# Shaping a minibinder for a sigma factor domain protein

The target is an RNA polymerase sigma factor 70 region 4 type 2 domain-containing protein from Pseudonocardiaceae: MSTSPRVWTDFDEFFRTEFLCVVGFVVKAGVGRDEARDAAQEAMADAFRLWSGLTNPSAWVRRAAYGHAMRHYSRDQEGYRRALAGGWAAPQTVTDPWAAIHEGPAVAVLLAKLPVRQRMVMAWHLDGFDVAEIAEQLHIRPATVRSTLRHARTRLQKLLDNPAQQLEGGENGGR

The starting design is a 69-residue minibinder: MKKVYEFLDDFKNEYKSAGKEGRREFRKNIDSISKEFYKELIDENGLDSSKITLEEFKLKLILIIILYI

Computed backbone of the complex, before any changes:
């Protein structure tokens, strides 16, 4: 069993390792790549200022980046539409093939079919956070995370089983 | 479409059983894997390309990956 909760030796290592993952997290949550990059940069600046007090910087910076993105999203609906229409920057600066699949238009398109709560929980889940960690970050009970994952999996399974199901949108819910 | 479901079920079982490193290899190579399997479905199993596109097929493989990550 892995014994390593990630312990970061300094901010420079953390930034180099996590920045693109944080951008990808915000994209999976439904934000365009340019806005997600800007939000991730802002969150990393926050993490730098607070570095000595952060015990879980990977989770903290994802929350902060999403917060930054949502403030900008509330002001500019065009950024969200560009994310869905291909505002995704070419991933030629990303060398990890997994990052391209995780954070590419296909994953974002699939998660966009989920209601917002399910999409958010799935974005955390795909980044490797477990139920307890997700519950803590979203301020909900672990049982709620488990049921949300179950509902998200059920909805994604229906998309897998029914090739014509593109028009039954997951836009229902807390928009 | 029955052949696509049979293939997707086989892929799902193989992906689930592959272990952590095997699953990473599937994810890294999903573009090439989907093209190879799509061609096999058309060439050897009579799948009509007008019924499912390569992109739709790739999305189904990615769905399986997401479901069992």
């Amino acid at each position: 069993m892995s014994t390593s909760p990630r312990v970061w030796t300094d901010f420079d290592e953390f930034f180099r390792t996590e920045f693109l993952c944080v951008v990808g997290f915000v994209v999976k949550a439904g934000v365009g790549r340019d806005e997600a990059r800007d939000a991730a940069q802002e969150a990393m600046a926050d993490a730098f200022r607070l570095w000595s007090g952060l015990t879980n910087p990977s989770a903290w910076v994802r929350r902060a980046a999403y917060g930054h993105a949502m403030r900008h999203y509330s002001r500019d609906q065009e950024g969200y539409r560009r994310a869905l229409a291909g505002g995704w920057a070419a991933p030629q600066t990303v060398t990890d093939p997994w990052a391209a699949i995780h954070e590419g238009p296909a994953v974002a398109v699939l998660l966009a079919k989920l209601p917002v709560r399910q999409r958010m929980v799935m974005a955390w889940h795909l980044d490797g956070f477990d139920v307890a960690e997700i519950a803590e970050q979203l301020h909900i009970r672990p049982a709620t995370v488990r049921s949300t994952l179950r509902h998200a999996r059920t909805r994604l399974q229906k998309l897998l089983d029914n090739p014509a199901q593109q028009l039954e949108g997951g836009e229902n819910g807390g928009r | 479409m029955k052949k696509v479901y049979e293939f997707l079920d086989d892929f799902k079982n193989e992906y689930k059983s592959a272990g952590k490193e095997g699953r990473r290899e599937f994810r890294k190579n999903i573009d090439s894997i989907s093209k190879e399997f799509y061609k096999e479905l058309i060439d050897e199993n009579g799948l009509d390309s007008s019924k499912i596109t390569l992109e739709e097929f790739k999305l189904k493989l990615i769905l399986i990956i997401i479901l069992y990550i």

The site is a largely helical surface built around target Leu110, Leu126, Leu156, Leu159 and Leu160, with polar His125, Arg153 and Gln157 alongside. The binder lays its third helix across it. Every structure and binding effect described here is a computed prediction, not a measurement.

## The third helix and its tip

Q: Binder Ile62, in the third helix, rests against target Leu110. Should I prioritize I62A when choosing which binders to make?

A: There is no particular reason to; predicted binding is about unchanged. The pose shifts, and Ala62 meets target Ala106 and Val107 instead, perhaps offsetting the lost contact. The starting design stays.

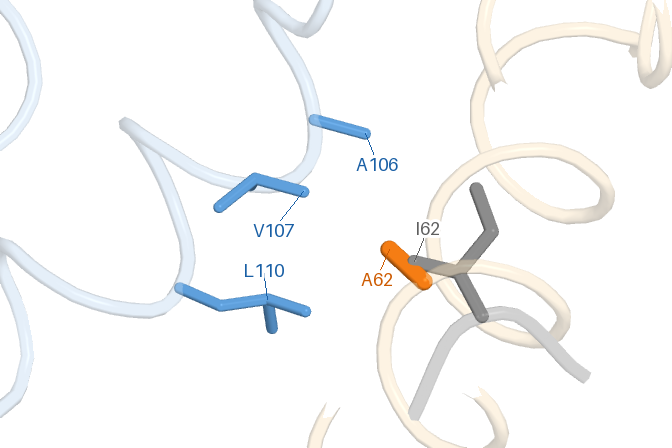
I62A beside target Ala106, Val107 and Leu110, with the old side chain gray, the new one orange and target residues blue. Only one of the repeated predictions is pictured each time, with dashes for its possible hydrogen bonds; the description keeps to bonds found in a majority of the models.

Q: Binder Lys60 touches target Leu160 and hydrogen-bonds to its backbone, while binder Leu67 lies against target Arg153 and Gln157. What is your best estimate: does K60R+L67I strengthen, weaken or preserve binding?

A: It strengthens binding, by this prediction, and both mutations carry forward. In a shifted pose, Arg60 touches Leu160 without the hydrogen bond. Ile67 contacts target Leu156 and Gln157, and its backbone hydrogen-bonds to Arg153. The helix may sit better, but neither mutation can be credited alone.

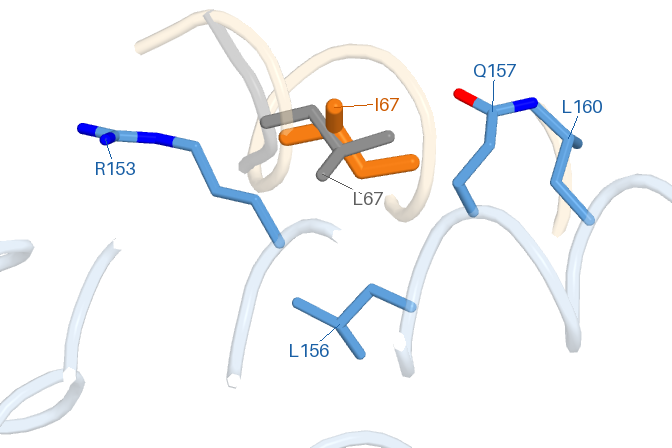
L67I with target Arg153, Leu156, Gln157 and Leu160.

Q: Binder Ile62 still touches target Leu110. Could you advise me whether I62A weakens or strengthens this updated binder's grip?

A: Neither; the modelled grip is essentially unchanged, and Ile62 stays. Ala62 touches target Ala106, and binder Ile66 reaches target Met122. Isoleucine's bulk appears dispensable at position 62.

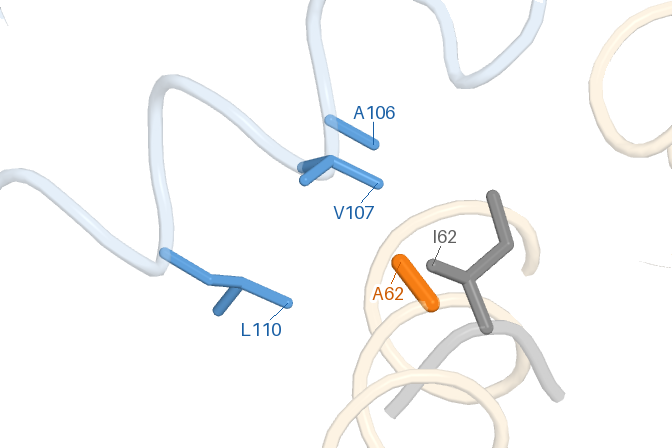
I62A near target Ala106, Val107 and Leu110.

Q: The binder's terminal residue, Ile69, leans on target His125 and Leu126. True or false: I69S makes a weaker binder.

A: False; it is predicted to bind more strongly and becomes the best design so far. The backbone of Ser69 hydrogen-bonds to target His125 and Arg153. As the pose shifts, binder Ile62 gains target Val107 and binder Ile66 gains target Leu111 and Met122, while binder Ile30 leaves target Glu103. A small polar residue probably lets the chain end approach its polar partners.

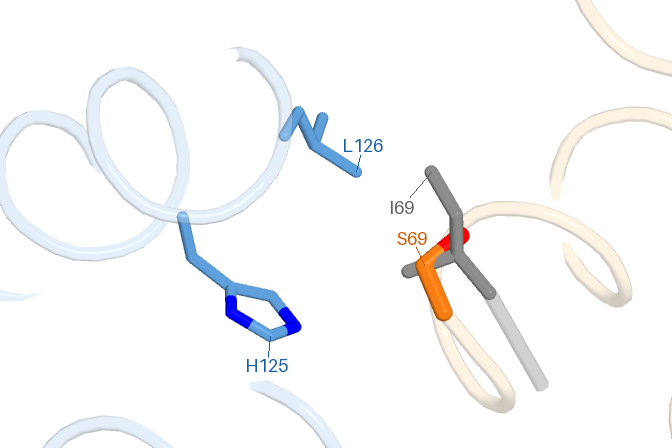
I69S beside target His125 and Leu126.

## The second helix and supporting positions

Q: Binder Lys20, in the second helix, grazes target Met1, Ser2 and Thr3. Binder Glu56, in the third, has no lasting target contact. What happens to binding in the K20F+E56K variant?

A: It is predicted to fall sharply, so both mutations are dropped. Phe20 contacts target Ser2 and Gly128, and Lys56 finds no partner. These contacts do not explain the loss or reveal which mutation causes it.

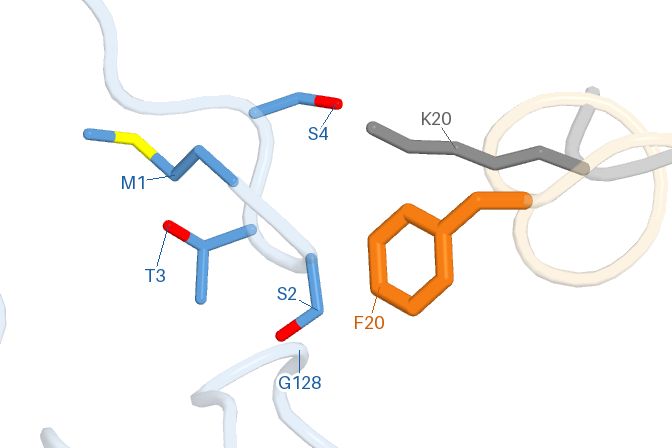
K20F with target Met1, Ser2, Thr3, Ser4 and Gly128.

Q: Binder Leu8 and Ile33, in the first and second helices, make no consistent target contact, while Ile62 touches target Val107 and Leu110. Could you check whether L8M+I33V+I62A gives the target a stronger partner than the best design so far?

A: Yes, a stronger partner is predicted, and all three mutations are kept. Met8 and Val33 stay off the interface, and Ala62 sits against target Ala106 and Val107. The pose shifts, with binder Arg24 and Arg27 hydrogen-bonding to the backbones of target Asp127 and Leu126 respectively, although Arg24 also nears the like-charged target Arg62. Since I62A alone is neutral, the other mutations may help by adjusting how the binder's helices fit together.

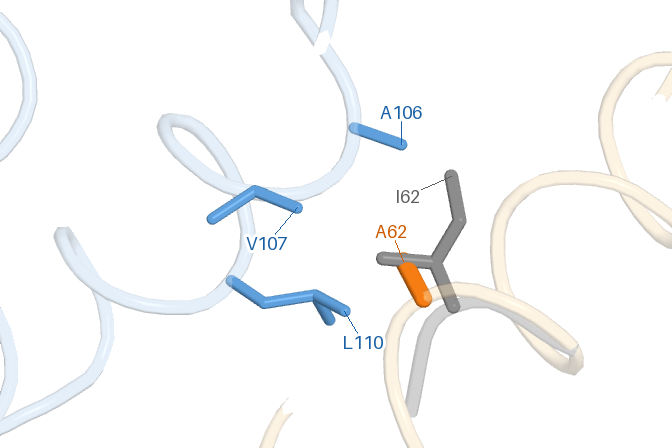
I62A against target Ala106, Val107 and Leu110.

## The hydrophobic center

Q: Binder Ala62 now faces target Ala106 and Val107. Should I prioritize A62Y?

A: No, deprioritize it; predicted binding falls. Tyr62 retains only Ala106, and binder Arg60 loses the hydrogen bond it now makes to the backbone of target Leu160. The ring is probably too large for a space that accepts alanine or isoleucine.

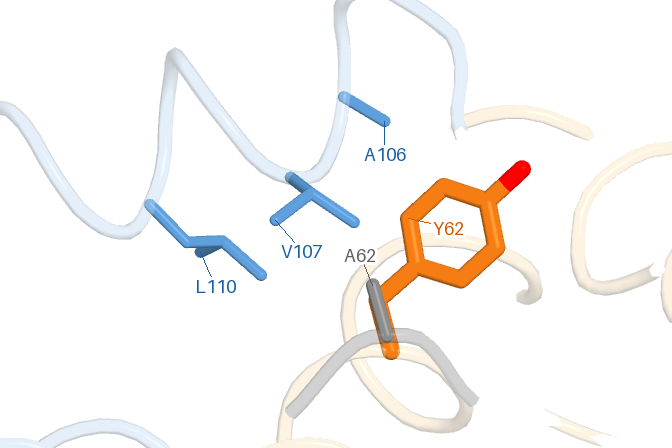
A62Y beside target Ala106, Val107 and Leu110.

Q: Binder Leu63 nestles among target Leu110, Leu156, Leu159 and Leu160. Binder Ile66 contacts target Val107, Leu110, Leu111, Met122 and Leu156. Would you estimate that L63E+I66L strengthens, weakens or preserves binding?

A: It weakens binding greatly, by this prediction, and is discarded. Glu63 keeps only Leu110 and Leu160, while Leu66 trades Val107 for target Leu126. Burying a charge among leucines is the likelier cause, though neither mutation is tested alone.

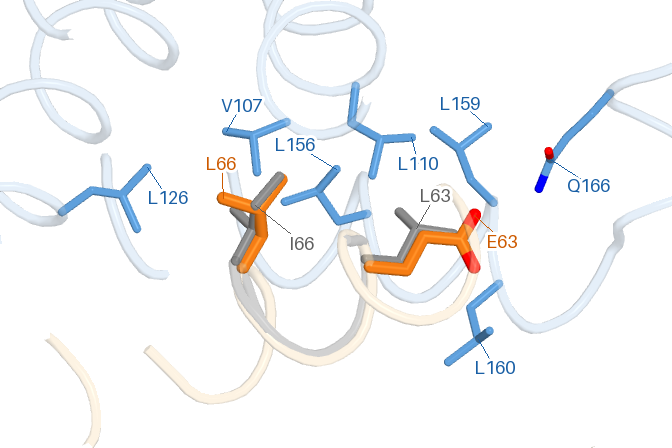
L63E+I66L among target Val107, Leu110, Leu126, Leu156, Leu159 and Leu160.

## Around the rim

Q: Binder Lys28, in the second helix, brushes target Cys21, His102 and Glu103, and binder Ile65, in the third, skims target Leu126. Could you advise me whether K28S+I65T weakens or strengthens the grip?

A: Neither; the computed grip is much the same, and the pair is not kept. Neither new residue holds a target contact, suggesting that the original light touches contribute little.

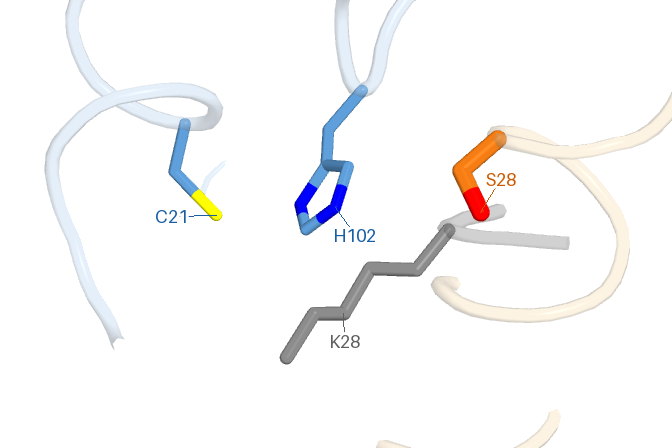
K28S near target Cys21 and His102.

Q: Binder Lys28 still only brushes target Cys21, His102 and Glu103. True or false: K28R makes a weaker binder.

A: False; predicted binding barely shifts, and Lys28 stays. Arg28 settles against target His102, but this peripheral contact seems to add little.

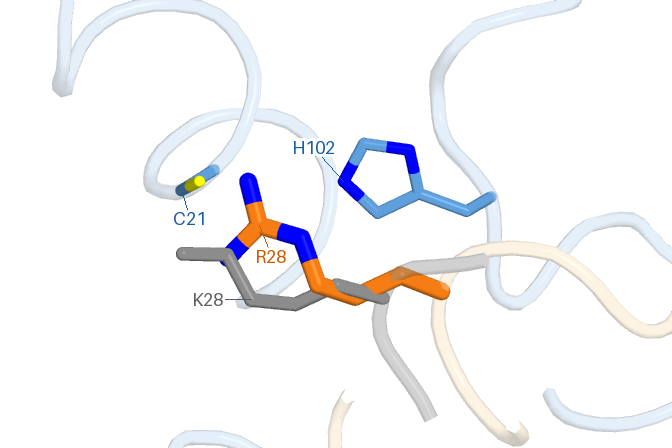
K28R near target Cys21 and His102.

Q: Binder Ser69 hydrogen-bonds through its backbone to target His125 and Arg153, and through its side chain to His125. What happens to binding in the S69N variant?

A: It is expected to go down, so serine stays. Asn69 bonds to His125 and presses on target Leu126, but loses Arg153. The larger side chain may displace the chain end.

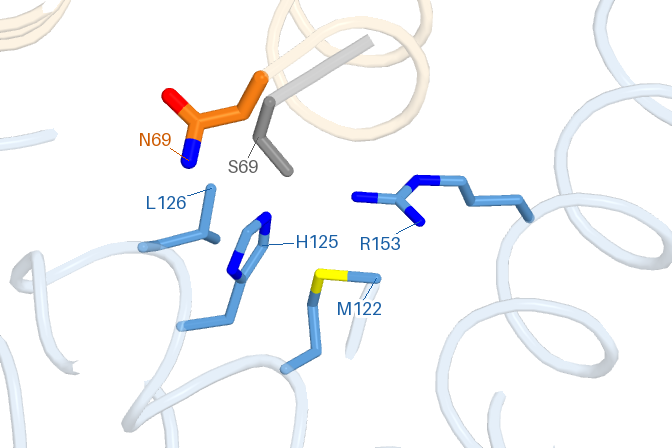
S69N with target Met122, His125, Leu126 and Arg153.

Q: Binder Arg60 hydrogen-bonds to the backbone of target Leu160. Could you check whether R60L gives the target a stronger partner?

A: No, a far weaker one is predicted, and Arg60 stays. The binder adopts a different pose, with Leu60 against target Ile101, Ala106 and Val107. Unlike lysine or arginine, leucine has no side-chain hydrogen-bond donor, so an anchor that orients the helix may be lost.

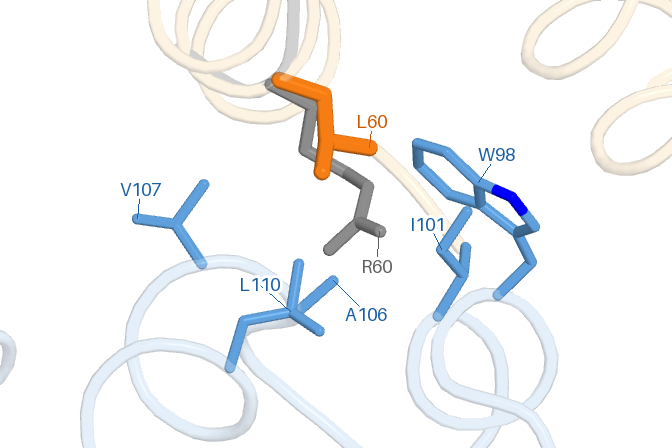
R60L, with the old binder laid onto the new pose, near target Trp98, Ile101, Ala106, Val107 and Leu110.

Q: Binder Leu59, in the third helix, touches target Ala106 and Leu110. Should I prioritize L59I?

A: There is no particular reason to; predicted binding holds steady, and Leu59 stays. Ile59 keeps only Ala106, so this position seems to tolerate a modest change in hydrophobic shape.

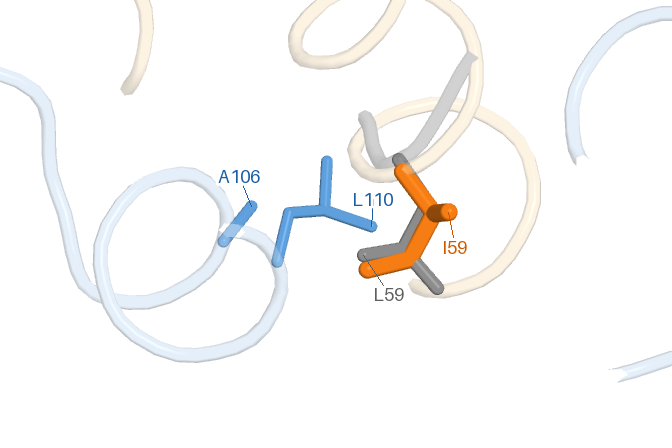
L59I beside target Ala106 and Leu110.

Q: Binder Ser69 links target His125 and Arg153. What is your best estimate of how S69T affects binding?

A: It weakens binding, by this prediction, and is dropped. Thr69 keeps the backbone bond to His125, loses Arg153 and touches target Leu126. Isoleucine, asparagine and threonine all contact Leu126 and miss Arg153, which suggests that small size matters here.

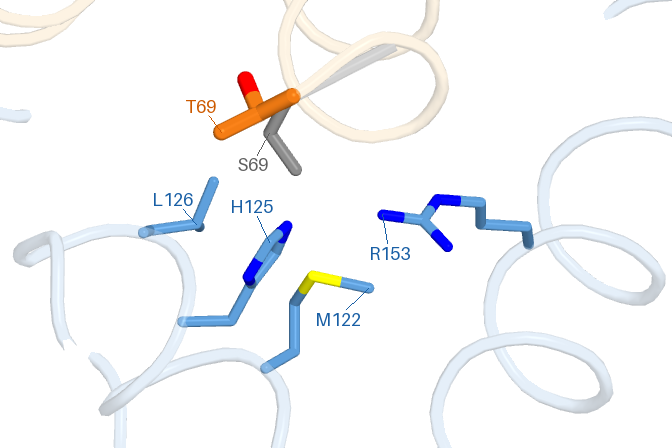
S69T with target Met122, His125, Leu126 and Arg153.

## The second helix and the target's His102 loop

Q: Binder Lys28 grazes target Cys21, His102 and Glu103, while binder Asp43, in the second helix, and Leu47, in a loop, lack stable target contacts. Does K28R+D43E+L47F weaken or strengthen the grip?

A: It weakens the predicted grip and is set aside. Arg28 rests on His102, Glu43 and Phe47 stay off the interface, and binder Asp31 loses target Gly104. Because K28R alone is neutral, the other mutations may act indirectly through the binder's fold.

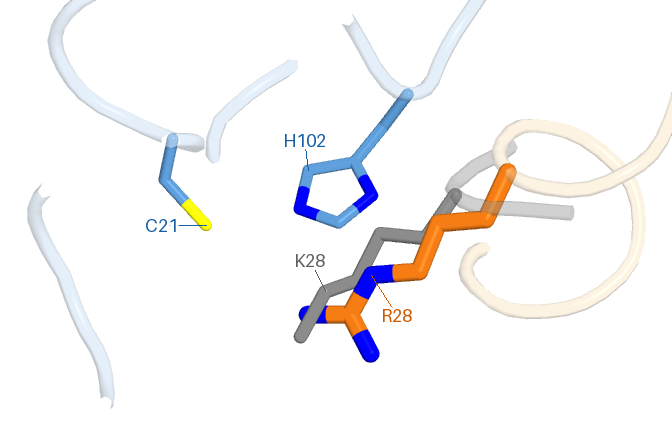
K28R beside target Cys21 and His102.

Q: Binder Lys28 has those same glancing contacts, nearby Ser32 has no regular partner, and Leu59 touches target Ala106 and Leu110. True or false: K28R+S32E+L59I makes a weaker binder.

A: True, it is predicted to be weaker and is not kept. Arg28 only skims target His102, Ile59 only skims Leu110, and Glu32 finds no partner. K28R and L59I are each neutral alone, so suspicion falls on S32E or the combination.

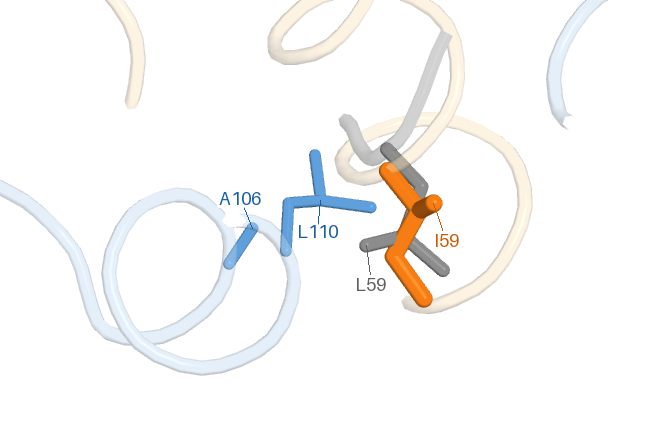
L59I near target Ala106 and Leu110.

Q: Binder Lys28 lightly touches target Cys21, His102 and Glu103, and binder Ala62 fits against target Ala106 and Val107. What happens to binding in the K28M+A62G variant?

A: It is expected to go down, and neither mutation is kept. Met28 grazes His102, while Gly62 loses both partners and only brushes target Leu110. Glycine removes a methyl group and tends to destabilize helices, making it the likelier cause, though it is not tested alone.

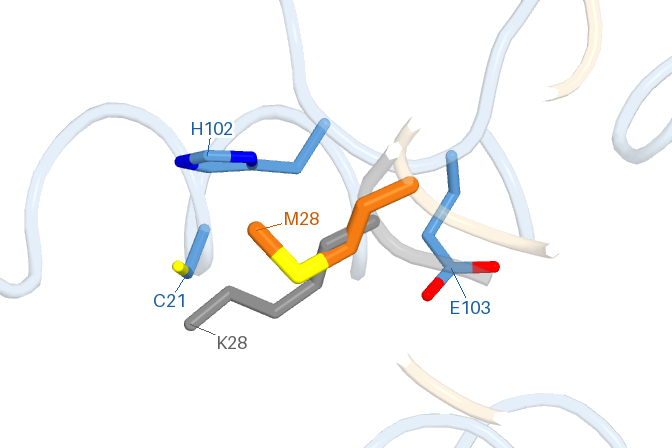
K28M with target Cys21, His102 and Glu103.

## The whole interface

The overall best design comes from round 6, carries L8M+I33V+K60R+I62A+L67I+I69S, and is predicted to bind far better than the start, with a confidently modelled interface: MKKVYEFMDDFKNEYKSAGKEGRREFRKNIDSVSKEFYKELIDENGLDSSKITLEEFKLRLALIIIIYS

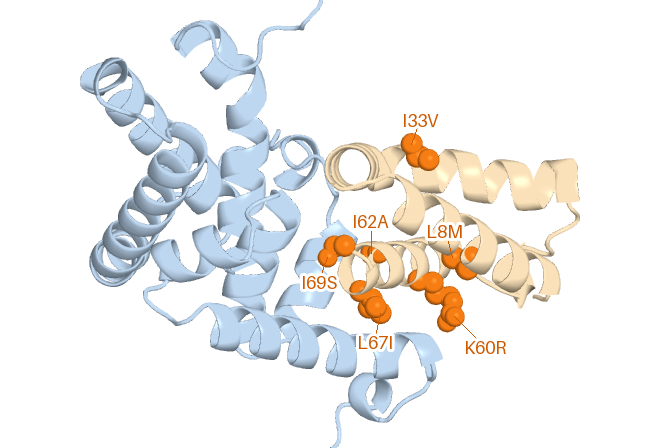
The final complex, with the target pale blue, the binder pale orange and side chains that differ from the start as orange spheres.

The predictions favor a hydrophobic third-helix face, with binder Leu59, Leu63, Ile64, Ile66 and Ile67 covering the target's leucine-rich patch. Binder position 62 suits alanine, with isoleucine comparable where tested. Polar anchors flank this face: a long, basic side chain at position 60 reaches the backbone of target Leu160, and a small serine at position 69 engages target His125 and Arg153. From the second helix, binder Lys20, Arg24 and Arg27 hydrogen-bond to the target backbone from Leu126 to Gly128, and Arg24 forms a salt bridge with target Glu18.

The predictions disfavor leucine at binder position 60, tyrosine at 62 and the larger side chains tried at 69. Less certainly, because the evidence comes from combined mutations, they also argue against a charge at 63, glycine at 62 and K20F+E56K.